# Designing a minibinder against a bacterial NUDIX hydrolase

Target, a bacterial NUDIX hydrolase: MFDEEKPLRHAIVAVIEDGDEVLIIERAPMDTWPGYWSSVTGSLEPGETQQHAIARECLEEVGLRVKPVRKLWESITRRAHFVLHWWQCELAGPREVKADPSEVSDYRWIKRDKLNDIELTFSDSRWFYREVYPRVRHDLEPEA

Starting binder: MITLEELLEKLEKGEMSNEETVIEFNFILQTFDPDIRRKYMHFATAFQESIDSLSTEEFRELMREAILKFIELLKQ

This is the structural model for those sequences.
Amino acid sequence: MFDEEKPLRHAIVAVIEDGDEVLIIERAPMDTWPGYWSSVTGSLEPGETQQHAIARECLEEVGLRVKPVRKLWESITRRAHFVLHWWQCELAGPREVKADPSEVSDYRWIKRDKLNDIELTFSDSRWFYREVYPRVRHDLEPEA
Amino acid sequence: MITLEELLEKLEKGEMSNEETVIEFNFILQTFDPDIRRKYMHFATAFQESIDSLSTEEFRELMREAILKFIELLKQ
């Protein structure tokens, strides 16, 4: 049940793109929802901007430098009292993932049009990839 | 981008499925002030979770009522 007296917490969701591929990660066994696949996520630190949190979490969890390109969406997790801030991010360095094994047990670069084939993922992530992401991402061809 | 009033009109004319209505409602909410948006987003999430458990007509009536309430609240 939603408790309006609890303060809302804030997290980023980094949708990391390298061309037509998107990074997805498998959550580590010691985390909540182990084995679920998602984009890189993390809570905002006090006073931290969303762009800074994206850079920090991507380095910490997957060892990637990314550029936050634009905010795509907000959603809310009713049970956890989180506002999720979804961002389109471009890879800004080498694509070799150096996963933190306490956070990430596996990863894949998957074609954007295969995102709906992920079997074990959160229902709101599946909804986002299917219904929102194609309409809100900027399809700016890097060059003709 | 359509307005809540335009969405309600399309819903009442049968021009949109329930799934399309939920999607467009969520897109409209993204344009609102963040504090207003977040207050109402949990209702949108509840409708998304309920879409498979209600008949098409039952869900349409609930969506109609919710859109009307949000239109009224935004006039405050």

Every structure and binding outcome here comes from computation, and nothing has been measured.

## Round 1: glutamine 30 to asparagine

Predicted binding is impaired by this replacement. Gln30, on the binder's second helix, lies against target Trp73 and hydrogen-bonds to the backbone of target Glu74. Asparagine keeps the amide but is one methylene shorter, so it probably cannot reach. The variant has no reliable docked position in which to check this.

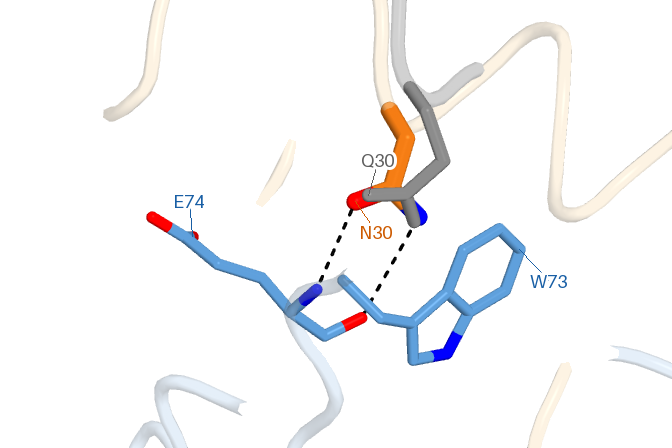
Glutamine 30 to asparagine, with the old side chain gray, the new one orange, and target Trp73 and Glu74 blue. These views use one predicted model apiece and draw its polar contacts as dashes; some don't hold up in repeat predictions, and the text doesn't count them.

## Round 2: glutamate 20 to aspartate

Incorporating aspartate here is expected to reduce affinity. Binder Glu20 has no consistent contact with the target, yet shortening it leaves the binder's placement uncertain. The contacts do not explain this loss.

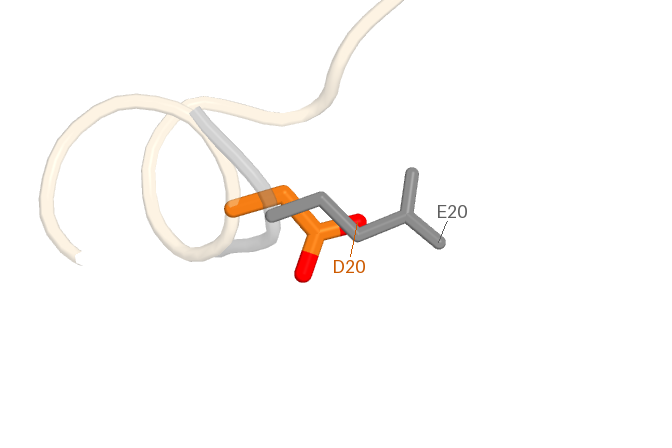
Glutamate 20 to aspartate, with no target residue near enough to draw.

## Round 3: glutamate 24 to aspartate, arginine 38 to glycine

The modelled effect is sharply reduced engagement, with no dependable docking. Binder Glu24 forms a salt bridge with target Arg135, while Arg38, on the binder's third helix, pairs with target Glu74 and touches Val83. Both bridges are at risk, and glycine may also loosen the helix, but the two replacements cannot be separated.

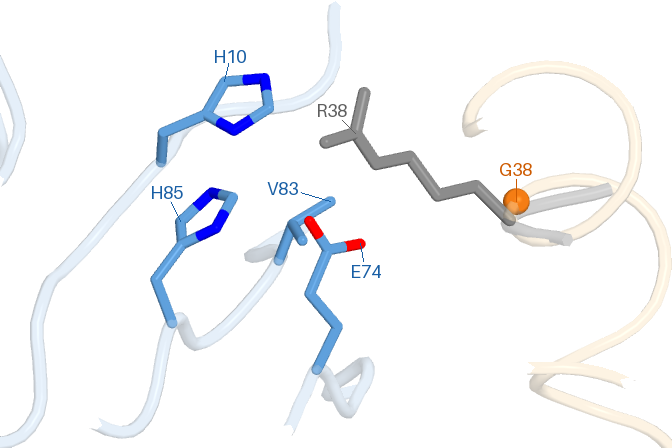
Arginine 38 to glycine, overlaid on the earlier pose near target His10, Glu74, Val83 and His85.

## Round 4: phenylalanine 27 to valine

The predicted consequence is greatly weakened binding. Binder Phe27 nestles among target Trp73, Val132, Arg135 and Val136, a largely hydrophobic patch. With valine there is no convincing placement, presumably because a short, branched side chain cannot fill the ring's space.

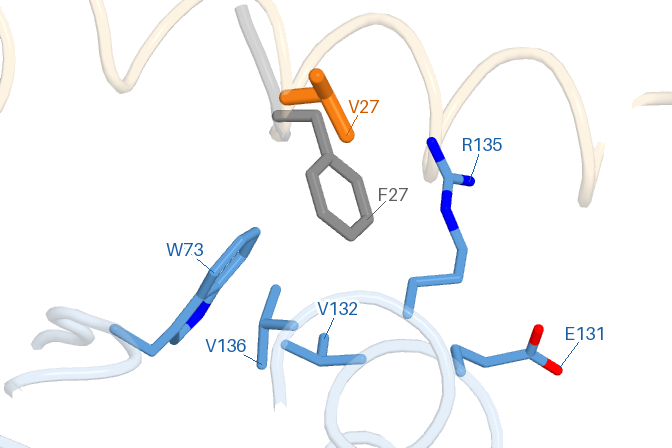
Phenylalanine 27 to valine, overlaid on the earlier pose among target Trp73, Val132, Arg135 and Val136.

## Round 5: phenylalanine 27 to serine

Consider serine at the same position: computed affinity falls far below that of the best design so far. Docking is again uncertain. Small, polar serine offers the target's hydrophobic patch little, which also suggests that the ring's bulk matters.

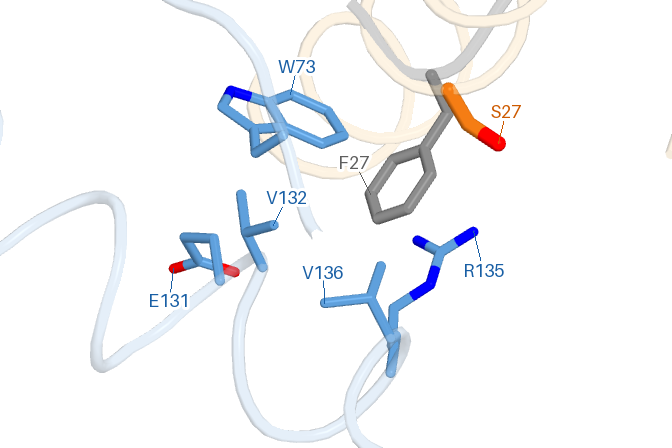
Phenylalanine 27 to serine, overlaid on the earlier pose among target Trp73, Val132, Arg135 and Val136.

## Round 6: glutamine 30 to lysine, methionine 41 to glutamate

For this variant, we'd expect much weaker binding. Binder Met41 lies along target strand residues Glu74, Ser75 and Ile76, where a glutamate could be repelled by Glu74. Lysine, meanwhile, removes the binder's Gln30 amide. Either could explain why no clear binding mode emerges.

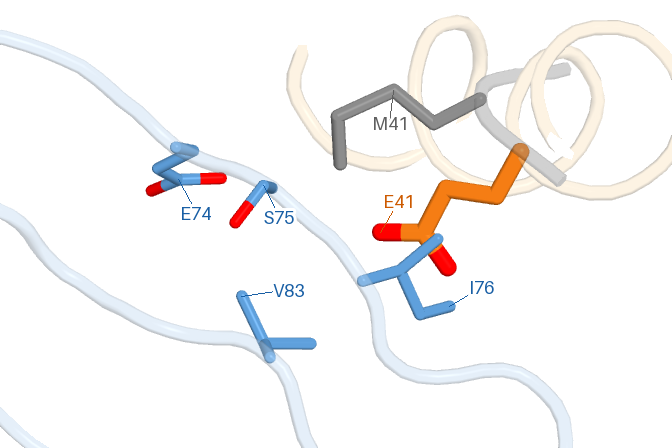
Methionine 41 to glutamate, overlaid on the earlier pose beside target Glu74, Ser75 and Ile76.

## Round 7: alanine 46 to arginine

Predicted binding is essentially preserved. Neither side chain holds a steady contact with the target, which probably explains the tolerance, although binder Arg38 loses touch with target Val83. The replacement is not carried forward.

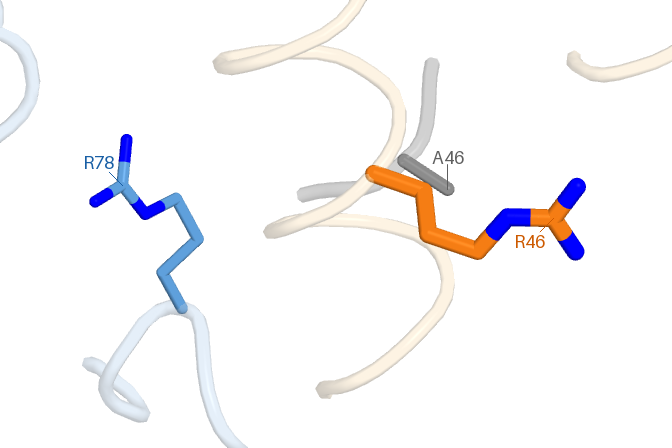
Alanine 46 to arginine, near target Arg78.

## Round 8: glutamate 24 to glutamine, glutamine 30 to leucine

Incorporating this pair is predicted to reduce affinity severely, and the binder cannot be placed reliably. Neutral glutamine gives up the charge that pairs with target Arg135, and leucine's side chain cannot hydrogen-bond to the target's Glu74 backbone. Both losses may contribute.

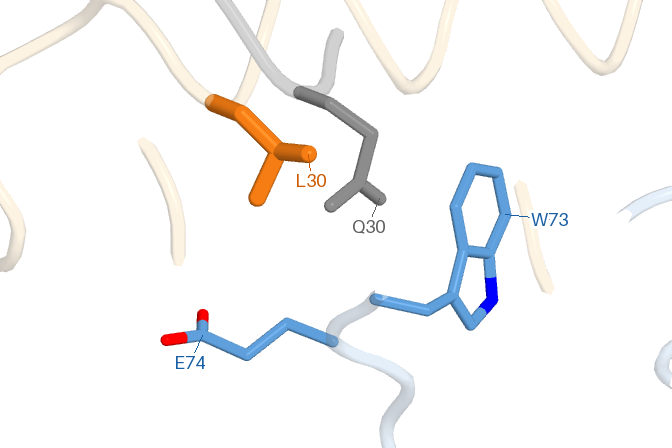
Glutamine 30 to leucine, beside target Trp73 and Glu74.

## Round 9: asparagine 26 to threonine, phenylalanine 27 to proline

The computed effect is a steep drop in engagement, with no settled docking. Binder Asn26 rests against target Trp73 and Trp127, so both replacements alter contact residues. Proline removes the aromatic ring and probably distorts the second helix, while threonine's share is unknown.

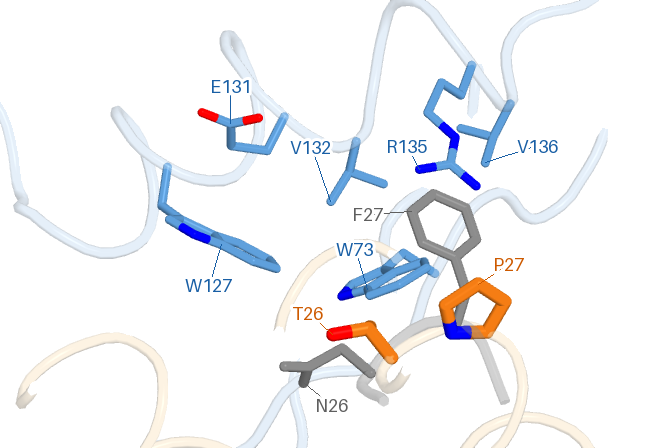
Asparagine 26 to threonine and phenylalanine 27 to proline, overlaid on the earlier pose near target Trp73, Trp127 and Val132.

## Round 10: arginine 38 to tyrosine, histidine 42 to serine

The predicted consequence is roughly unchanged binding. Binder Tyr38 gives up the salt bridge but still touches target Glu74 and Val83, adding Leu8 and His10. Binder His42 rests on target Phe2 and Ile76, whereas serine only grazes Ile76. A gain and a loss may cancel, and the starting design stays.

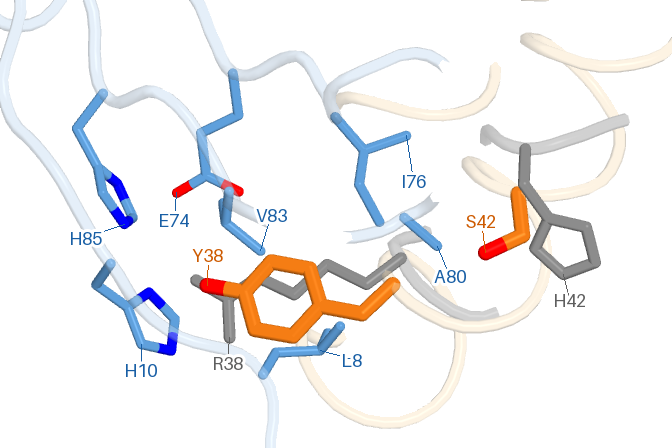
Arginine 38 to tyrosine and histidine 42 to serine, with target Leu8, His10, Glu74, Ile76 and Val83.

## Round 11: glutamate 24 to isoleucine, glutamine 30 to leucine

Consider these two hydrophobic replacements: predicted affinity is greatly lowered, and the bound position is unresolved. As in round 8, neither new side chain can make the original polar link, to target Arg135 or Glu74. Extra nonpolar surface apparently does not compensate.

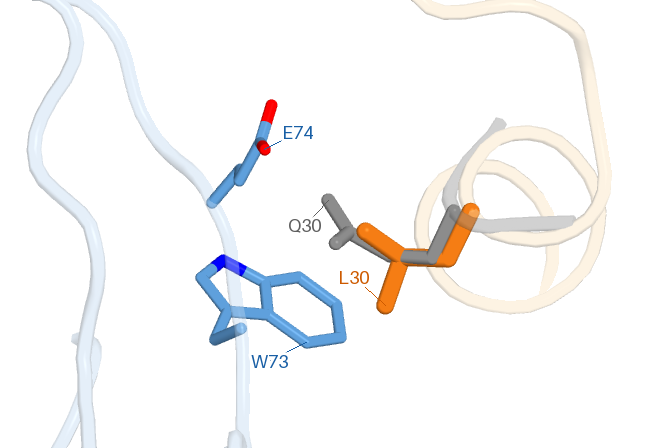
Glutamine 30 to leucine, overlaid on the earlier pose beside target Trp73 and Glu74.

## Round 12: phenylalanine 27 to tyrosine, glutamine 48 to tyrosine

For this variant, we'd expect far weaker binding. The added hydroxyl at binder position 27 may fit poorly in the hydrophobic patch, or a ring may crowd target Trp127, which binder Gln48 touches. Without a trustworthy complex, both explanations stay open.

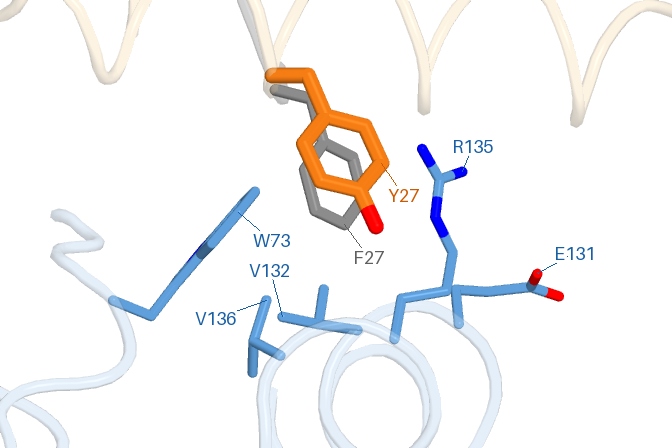
Phenylalanine 27 to tyrosine, overlaid on the earlier pose among target Trp73, Val132, Arg135 and Val136.

## Round 13: glutamine 30 to lysine, threonine 45 to arginine

Modelled binding is badly impaired, with no secure placement. Binder Thr45 sits against target Arg78, so arginine would bring like charges together. The binder also loses its Gln30 amide, so repulsion need not be the cause.

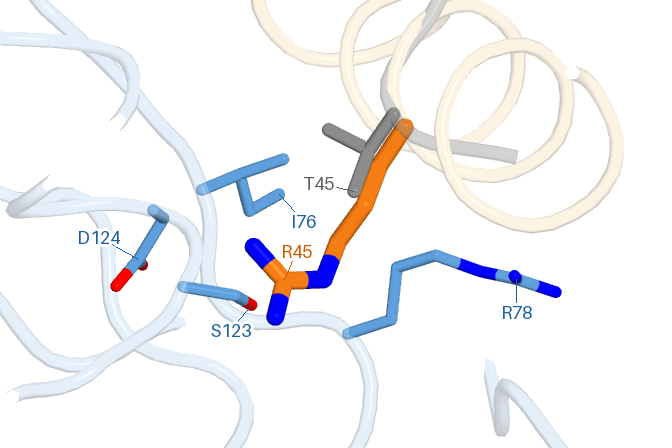
Threonine 45 to arginine, overlaid on the earlier pose near target Ile76, Arg78, Ser123 and Asp124.

## Round 14: arginine 38 to tyrosine, histidine 42 to valine

Incorporating this pair is predicted to boost affinity, and both replacements are carried forward. Binder Tyr38 covers target Leu8, His10, Glu74 and Val83, now hydrogen-bonding to Glu74. Binder Val42 keeps histidine's contacts with target Phe2 and Ile76 and adds Arg78. Only position 42 differs from round 10, so alongside Tyr38, valine outperforms serine, probably because its methyl groups suit those nonpolar neighbors. Tyrosine's own contribution is not isolated.

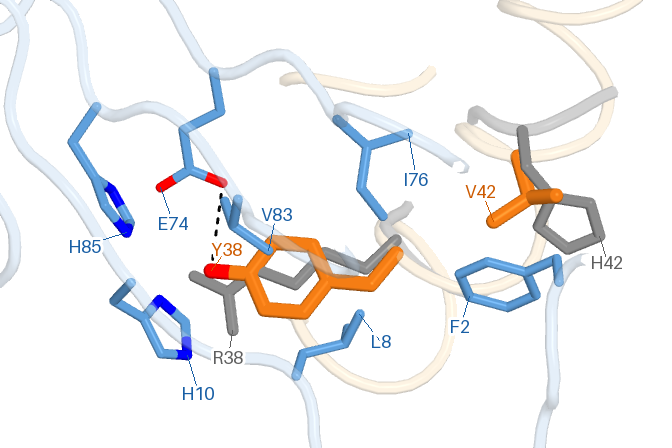
Arginine 38 to tyrosine and histidine 42 to valine, with target Phe2, Leu8, His10, Glu74, Ile76 and Val83.

## Round 15: arginine 37 to lysine, methionine 41 to leucine

The computed effect is improved engagement relative to the best design so far, and both replacements are kept. Binder Lys37 maintains arginine's salt bridge with target Glu74. Binder Leu41 still meets target Glu74 and Ile76 but no longer Ser75. Leucine's lower flexibility might help, though the contacts show no clear reason for the gain.

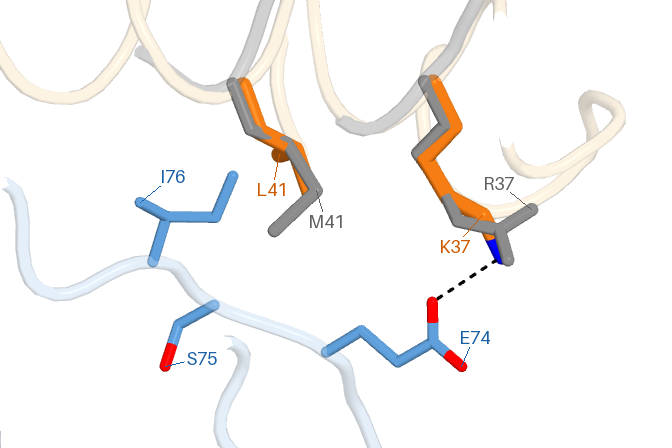
Arginine 37 to lysine and methionine 41 to leucine, beside target Glu74, Ser75 and Ile76.

## Round 16: asparagine 26 to glutamine

The predicted consequence is strengthened binding, and the replacement is kept. Binder Gln26 stays against target Trp73 and Trp127 and adds a hydrogen bond to Trp127, plausibly through its longer reach. Binder Val22 and Ile51 now also meet target Trp127, and binder Ile23 reaches target Trp73, although binder Glu19 loses a salt bridge with target Arg130.

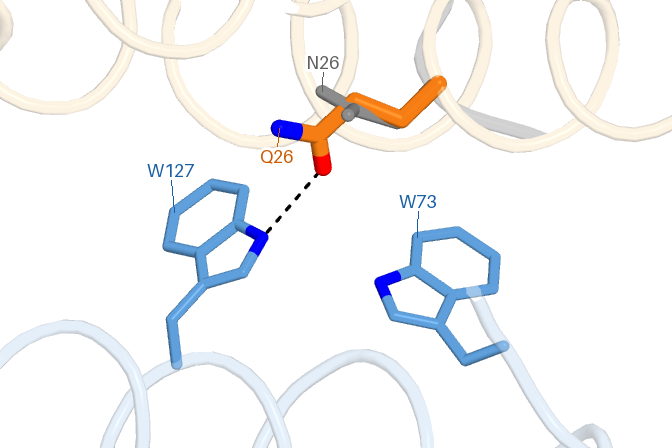
Asparagine 26 to glutamine, with target Trp73 and Trp127.

## The final design

The best design overall carries Gln26, Lys37, Tyr38, Leu41 and Val42. It docks confidently and is predicted to bind far better than the starting design.

Final binder: MITLEELLEKLEKGEMSNEETVIEFQFILQTFDPDIKYKYLVFATAFQESIDSLSTEEFRELMREAILKFIELLKQ

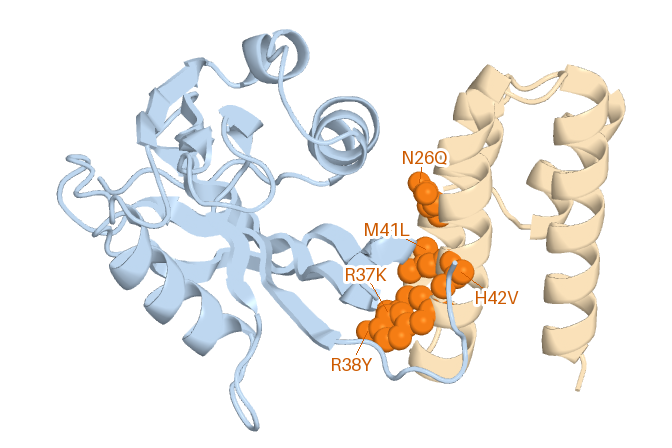
The final complex, with the target pale blue, the binder pale orange and the replaced side chains as orange spheres.

## What this target wants

On the binder's second helix, the predictions favor phenylalanine at 27 for the hydrophobic patch beside target Trp73, and glutamines at 26 and 30, long enough to hydrogen-bond to target Trp127 and the Glu74 backbone. Binder Glu24 seems worth keeping opposite target Arg135, though it is never replaced alone.

On the third helix, they favor a positive charge at 37 for target Glu74, tyrosine at 38 paired with valine at 42, and leucine at 41 against target Ile76. Binder Thr45 and Glu49 remain against target Arg78, and binder Gln48 against target Trp127.

The predictions disfavor shrinking binder Phe27 or shortening Gln30 or Glu20. Paired replacements also suggest avoiding like charges opposite target Glu74 or Arg78, hydrophobic substitutes for the polar links, and glycine or proline within the contact helices.